# Fitting a nanobody to a helix and a strand edge

How can one protein surface cover greasy side chains while also satisfying polar backbone groups and a charged arginine? That is the problem at this site on a thioredoxin family protein from Actinomycetes. No experimental measurements are used here; all structures and binding effects are computational predictions.

Target sequence: MTRQRRQIILLTQADCALCDHAKRVLVRVAADHPLAVEEIGLDTPAGRDLAVRHGVLFAPGVLLDGTPFGYGRLSEKKLRKALTRHAPPRTHE

Starting nanobody: QVQLQESGGGLVQAGGSLRLSCAASGSDISGATMGWYRQAPGKQREFVAISLSFGGGAAGSVKGRFTISRDNAKNTVYLQMNSLEPEDTAVYYCNVYVRLQEYWGQGTQVTVSA

The two are predicted to dock like this:
Amino acid sequence: MTRQRRQIILLTQADCALCDHAKRVLVRVAADHPLAVEEIGLDTPAGRDLAVRHGVLFAPGVLLDGTPFGYGRLSEKKLRKALTRHAPPRTHE
Amino acid sequence: QVQLQESGGGLVQAGGSLRLSCAASGSDISGATMGWYRQAPGKQREFVAISLSFGGGAAGSVKGRFTISRDNAKNTVYLQMNSLEPEDTAVYYCNVYVRLQEYWGQGTQVTVSA
Repeated sequence: MTRQRRQIILLTQADCALCDHAKRVLVRVAADHPLAVEEIGLDTPAGRDLAVRHGVLFAPGVLLDGTPFGYGRLSEKKLRKALTRHAPPRTHE
Repeated sequence: QVQLQESGGGLVQAGGSLRLSCAASGSDISGATMGWYRQAPGKQREFVAISLSFGGGAAGSVKGRFTISRDNAKNTVYLQMNSLEPEDTAVYYCNVYVRLQEYWGQGTQVTVSA
């Protein structure tokens, strides 16, 4: 097993083209990397709390394994790079 | 707390179709990440398909033949398998990731005869 399942929290709002873009990126990446994605609306108390806590200034926000990854336009290249950094070889790679 | 029950497996001729179901209890899956994996004898478990709450996809080896879908009212995720080949023979497992926890079903056997 060379990759560990990674947790994404996606903070979104209605009528958000960058959120739609982020969703498309996440669907593509999830086909290649073990991901779990939870969408939380910024119009909910939980979503607002996460945005304030992690410095997410506008939608979408992305948390990776509980820490801020970014907000605004999600870069597929940056995300894929971050996902490979937490899957060190165990006995053969 | 979350329990998954797969069904719909069985014996089918090559070229045939099957639809697998995975019914969840103990939690609402409407916002969850769910997936299908499979394991053939002597092989490692491999990814088949994933459903995020806003879209899903299938592994390249089954793309175009297998489609994942969900029915949130029934708390159930499906795997439609078309154009089955003997190489698709495996135990198929459903999994769900919800509230930071990963849960797996017991599996359902799919056997594709030549």

Numbering runs sequentially along each chain, without an antibody scheme. Every edit is made in the binder, on the best design so far, called the parent sequence.

## Around the target's Arg5 and strand edge

Is Glu102→Asp an improvement over the parent sequence, here the starting nanobody? No, it is predicted to be on par, and the parent stays. Either acid at this CDR3 position forms a salt bridge with target Arg5. Elsewhere, new hydrogen bonds to the target's Val37, Glu38 and Glu39 accompany lost packing on its Arg5, Leu26 and Ala30.

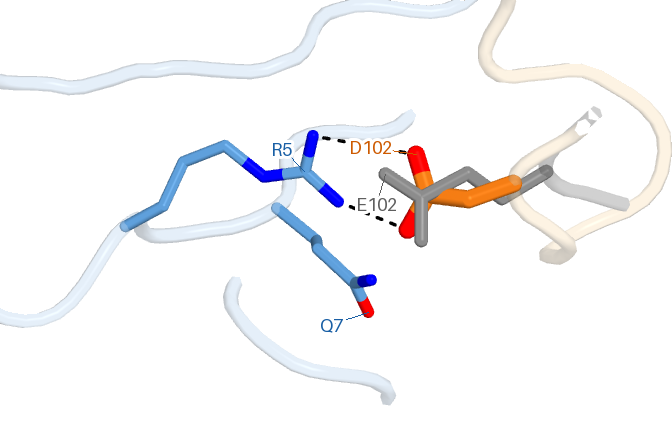
Glu102→Asp near target Arg5 and Gln7, with the old binder laid onto the new pose, the old side chain gray, the new one orange and target residues blue. Only one of the repeated predictions is pictured each time, with dashes for its possible hydrogen bonds; the text follows the consensus of the predictions, so the two can differ.

Does the binder attach better after Thr33→Ser, Tyr97→Lys and Glu102→Asp? No, it is predicted to attach less well, with no reliable placement. In the parent, CDR1's Thr33 rests on target Ala36 and hydrogen-bonds to the Val37 backbone, while CDR3's Tyr97 lies against target Arg5, Gln7 and Ala36. Serine lacks threonine's methyl group, and lysine may repel that arginine.

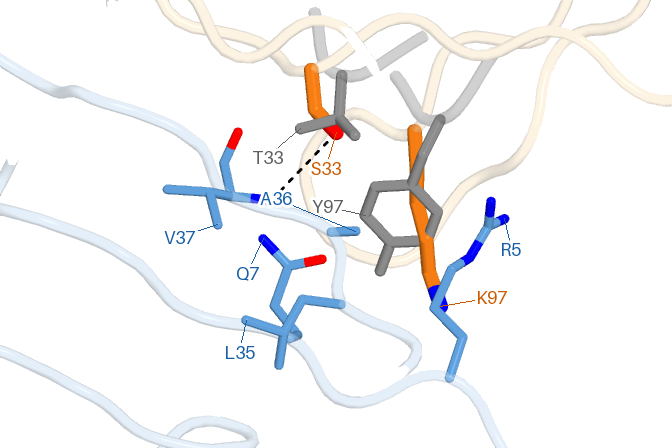
Tyr97→Lys and Thr33→Ser near target Arg5, Gln7, Ala36 and Val37.

Is it a worse binder after Thr33→Pro, Ile50→Tyr and Gly56→Asn? Yes, predicted binding is far worse, and its position is uncertain. Proline cannot donate a backbone hydrogen bond and suits strands poorly. In CDR2, tyrosine may be too bulky where Ile50 meets target Ala30, and asparagine adds a side chain where Gly56 grazes target Val27.

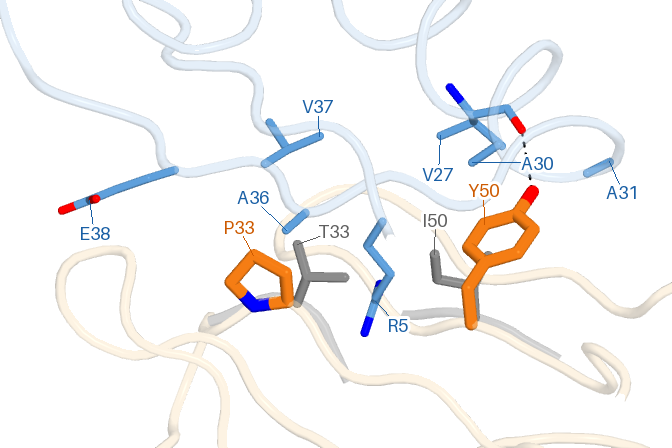
Thr33→Pro and Ile50→Tyr near target Ala30, Ala36 and Val37.

With Thr33→Met, Ala58→Leu and Tyr97→Asn, is binding tighter or looser? Much looser, by prediction, and no dependable complex emerges. Methionine and leucine add bulk near the target's Ala36 and Ala31 respectively, while asparagine removes the ring beside its Arg5. Crowding is plausible, but the three effects cannot be separated here.

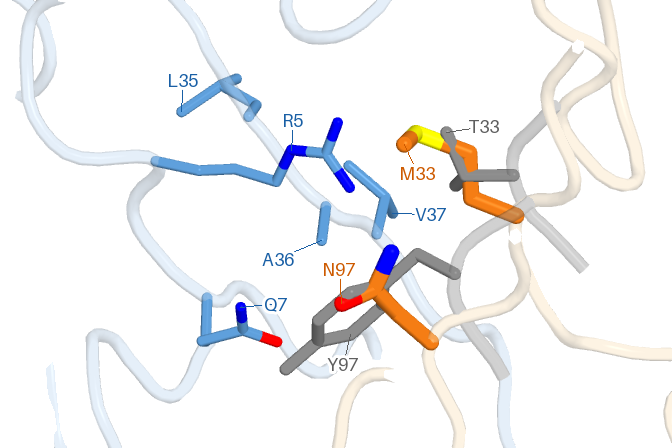
Thr33→Met and Tyr97→Asn near target Arg5, Gln7 and Ala36.

## The hydrophobic patch and its borders

Would skipping Thr33→Ser, Phe54→Leu and Gly56→Asp mean missing a better binder? No, predicted binding falls steeply, leaving the fit unresolved. In the parent, CDR2's Phe54 spans the target's Leu10, Lys23, Leu26, Val27 and Val37. Leucine may cover that patch less fully, and aspartate brings a charge near nonpolar Val27.

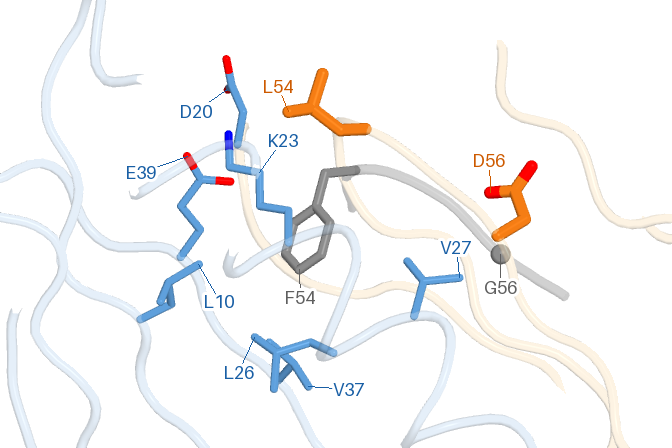
Phe54→Leu and Gly56→Asp near target Leu10, Lys23, Leu26, Val27 and Val37.

Are Gly31→Ser, Gly56→Pro and Leu100→Asn together an upgrade? No, they are a predicted downgrade, without a trustworthy pose. Both glycines only brush the target, so their flexibility may matter more than their contacts. Asparagine also offers less nonpolar surface where CDR3's Leu100 leans on target Gln7.

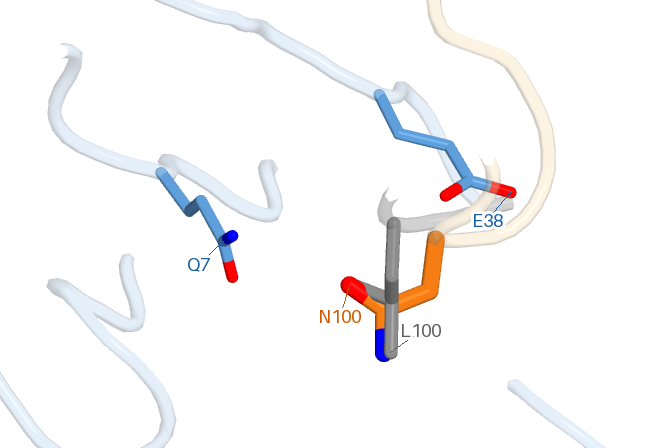
Leu100→Asn near target Gln7 and Glu38.

## CDR3 and the strand faces

Is Tyr97→Asn alone an improvement? Yes, it is predicted to improve binding, and this design becomes the parent sequence. Asn97 keeps the contact with target Ala36 but gives up those with Arg5 and Gln7. Perhaps a compact polar group suits that polar neighborhood better than a ring, though the contacts do not settle it. The earlier loss with this edit therefore points toward its companions, Thr33→Met and Ala58→Leu.

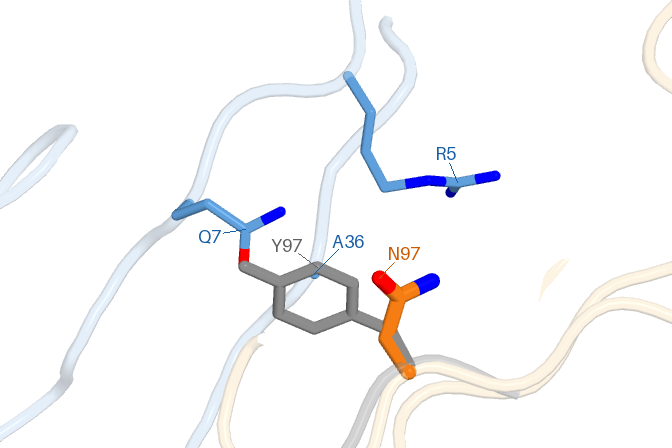
Tyr97→Asn near target Arg5, Gln7 and Ala36.

Does the binder attach better after Thr33→Gln, Asn97→Arg and Leu100→Gln? No, modelled attachment is far weaker. Gln33 adds a hydrogen bond to the target's Leu35 backbone, and Arg97 adds one to its Gln7. However, Arg97 sits near the like charge of target Arg5, and Gln100 loses leucine's contact with Gln7. Those costs may outweigh the extra bonds.

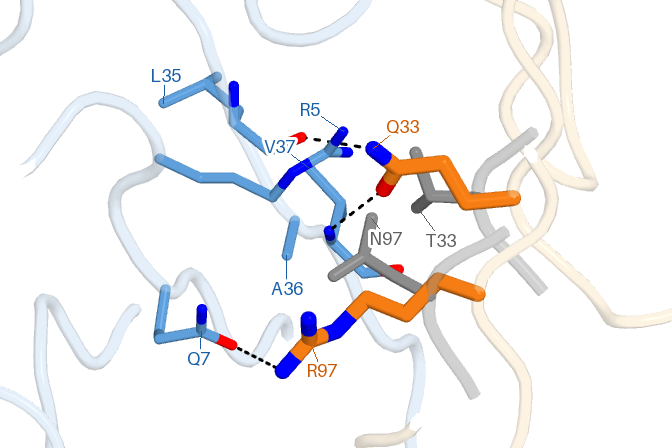
Thr33→Gln and Asn97→Arg near target Arg5, Gln7, Leu35 and Val37.

## Along the helix and the neighboring strand

Is it a worse binder after Gly31→Lys, Gly57→Asn and Glu102→Asp? No, it is predicted to bind better, and all three edits enter the parent sequence. Where CDR2's Gly57 had no lasting contact, asparagine hydrogen-bonds to the target's Val27 backbone and rests on its Ala31. Binder Lys31 only skims target Val37, Glu38 and Glu39, and Asp102 keeps the salt bridge. Asn57 is the likeliest contributor, though it is not tested alone.

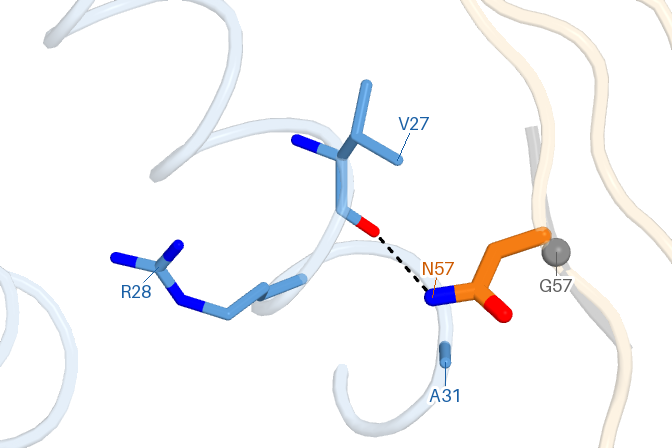
Gly57→Asn near target Val27, Arg28 and Ala31.

With Thr33→Ser, Leu52→Ala and Leu100→Val, is binding tighter or looser? Looser, the prediction says. Ser33 and Val100 preserve their predecessors' contacts. CDR2's Leu52, however, covers the target's Leu26, Val27, Ala30 and Val37, whereas alanine reaches only Val37. Neighboring contacts shift, and binder Tyr37 loses its hydrogen bond to target Arg5. An underfilled hydrophobic patch is a reasonable inference.

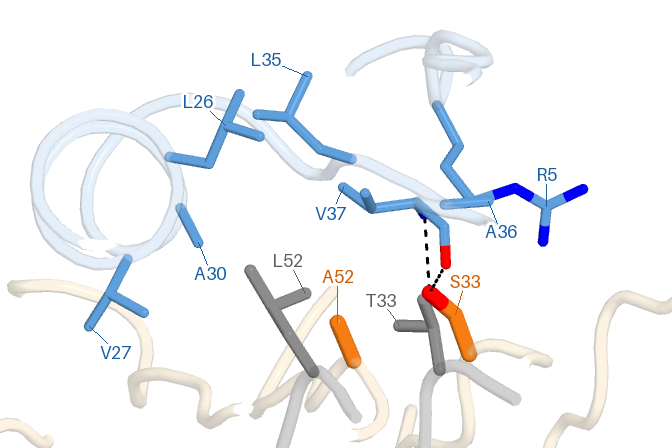
Thr33→Ser and Leu52→Ala near target Leu26, Val27, Ala30, Ala36 and Val37.

Would skipping Thr33→Leu, Leu52→Met and Leu100→His mean missing a better binder? No, computed binding declines sharply. His100 gains a hydrogen bond to target Gln7, but Leu33 loses the one to the target's Val37 backbone, and Met52 misses its Leu26 and Ala30. Binder Phe54 also leaves target Leu10, and binder Asn97 leaves target Ala36. Hydrophobicity without the matching shape seems insufficient.

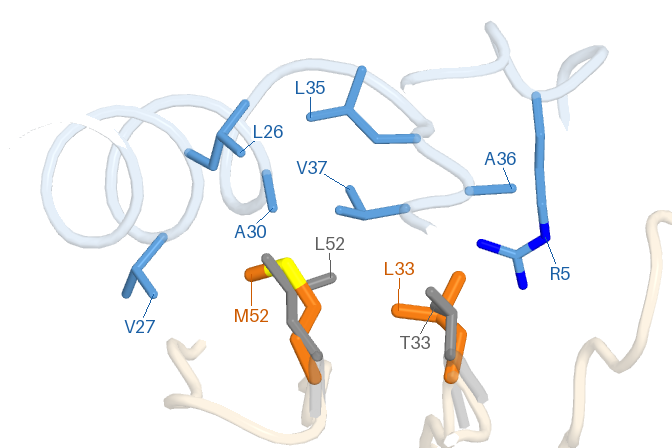
Leu52→Met and Thr33→Leu near target Leu26, Val27, Ala30, Ala36 and Val37.

Are Lys31→Gly, Asn57→Gly and Asn97→Met together an upgrade? No, they are a large predicted downgrade, with no credible docking. Besides removing the lysine's glancing contacts, they delete the side chain that meets the target helix at Val27 and Ala31. They also put a longer, nonpolar group beside target Ala36.

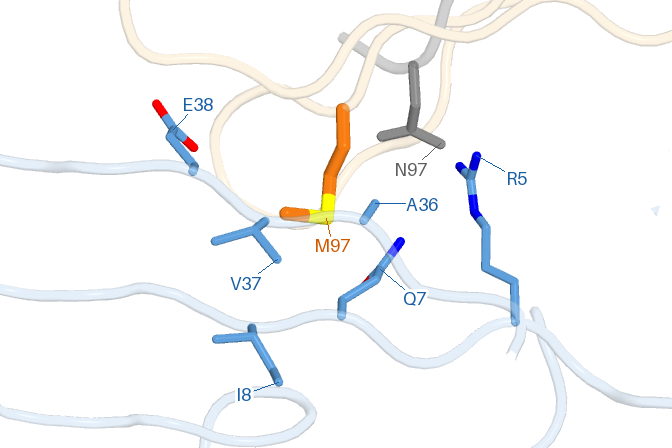
Asn97→Met near target Arg5, Gln7 and Ala36.

Is the design with Leu52→Arg, Phe54→Tyr and Gly56→Thr an improvement? No, it is predicted to be a long step backward, and its placement is unreliable. A charge and a hydroxyl arrive where the parent presses hydrocarbon against the target's Leu26, Val27 and Val37, and burying them is probably costly. Threonine may also restrict the CDR2 loop.

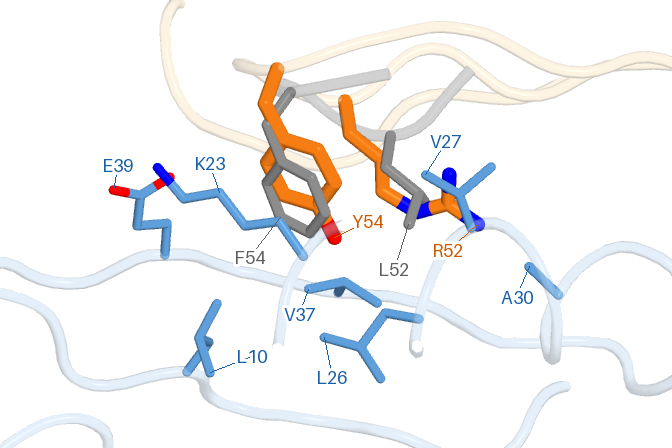
Phe54→Tyr and Leu52→Arg near target Leu10, Leu26, Val27, Ala30 and Val37.

Does the binder attach better after Phe54→Ser, Ala58→Met and Asp102→Gln? No, it is expected to attach far less well, with no clear orientation. Serine is too small to replace the ring on the hydrophobic patch, and neutral glutamine cannot form a salt bridge with target Arg5. Methionine adds bulk near target Ala31. Any of these could contribute.

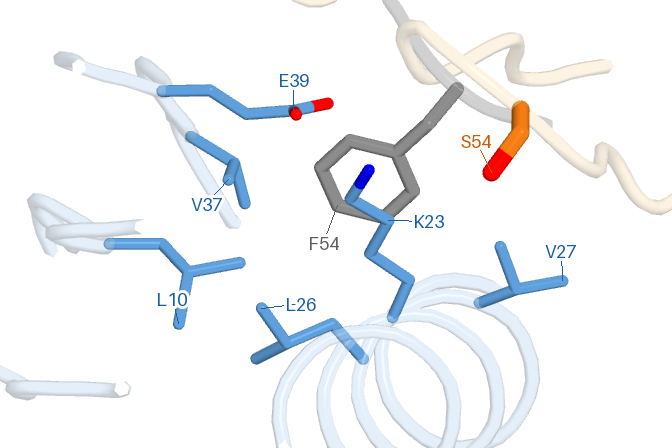
Phe54→Ser near target Leu10, Lys23, Leu26, Val27 and Val37.

## The rim and the supporting loops

Is it a worse binder after Lys31→Gly alone? No, predicted binding is about the same, and the parent keeps lysine. Glycine still grazes target Val37 but no longer reaches Glu38 or Glu39, so proximity to those acids appears to add little. This strengthens the case for Asn57 in the earlier gain.

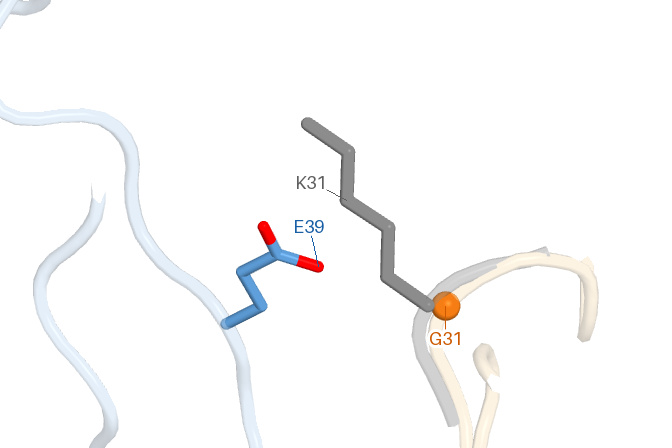
Lys31→Gly near target Glu39.

With Ala32→Gly, Met34→Val and Val98→Leu, is binding tighter or looser? Tighter, by prediction, and all three edits are carried forward. None of these CDR1 and CDR3 positions holds a steady contact with the target before or after, so contacts do not explain the gain. They might adjust the loops carrying binder Thr33 and Asn97.

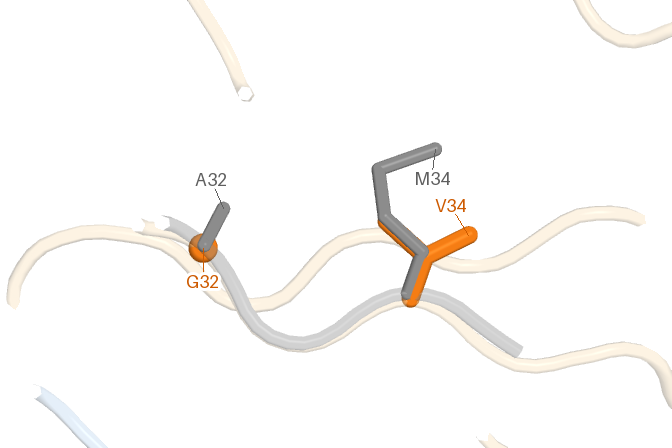
Ala32→Gly and Met34→Val, with no target residue close enough to draw.

Would skipping Gly55→Met, Asn57→Trp and Leu100→Asn mean missing a better binder? No, predicted binding drops greatly, and the arrangement is uncertain. Methionine and tryptophan may crowd the target helix near Val27, where Gly55 barely reaches and Asn57 makes its hydrogen bond. Leucine's nonpolar surface against target Gln7 is also replaced.

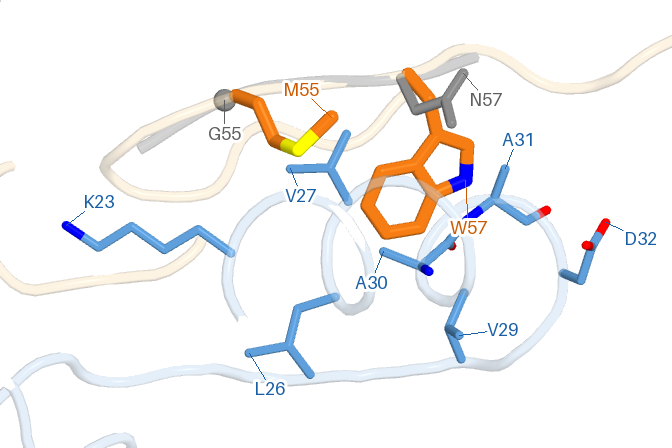
Asn57→Trp and Gly55→Met near target Val27, Ala30 and Ala31, with the variant laid onto the earlier design's pose.

## What this target wants

The best design carries Gly31→Lys, Ala32→Gly, Met34→Val, Gly57→Asn, Tyr97→Asn, Val98→Leu and Glu102→Asp. It is predicted to bind far better than the starting nanobody, through a confidently modelled interface.

Final sequence: QVQLQESGGGLVQAGGSLRLSCAASGSDISKGTVGWYRQAPGKQREFVAISLSFGGNAAGSVKGRFTISRDNAKNTVYLQMNSLEPEDTAVYYCNVNLRLQDYWGQGTQVTVSA

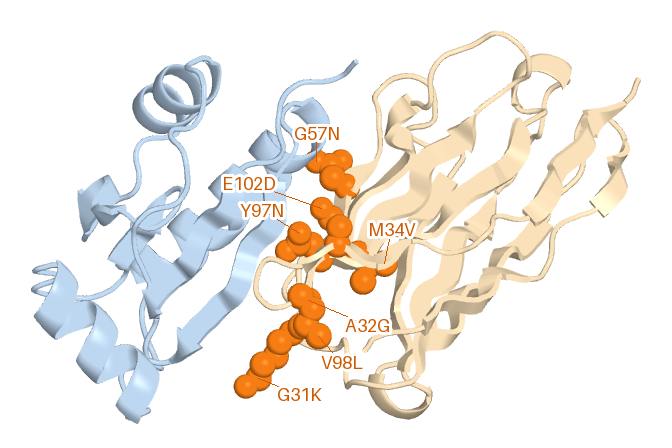
The whole final complex, with the target pale blue, the binder pale orange and side chains that differ from the start as orange spheres.

The predictions favor a hydrophobic center, with binder Leu52 and Phe54 covering the patch around target Leu26, Val27 and Val37, flanked by binder Ile50 and Phe47 on target Ala30 and Ala31. Around it they favor compact polar side chains: Thr33 and Asn57 bonding to the target backbone, and Asn97 against target Ala36. Binder Leu100 rests on target Gln7, and either acid at position 102 pairs with target Arg5. In the final model, binder Asn95 also hydrogen-bonds to Arg5, and binder Gln44 to the target's Met1 backbone.

The predictions disfavor shrinking or adding polarity to binder positions 52 and 54, enlarging Thr33, placing positive charge at 97, and adding bulk at 55 to 58 beyond Asn57. These cautions come from combined edits, so each is an inference about the individual position.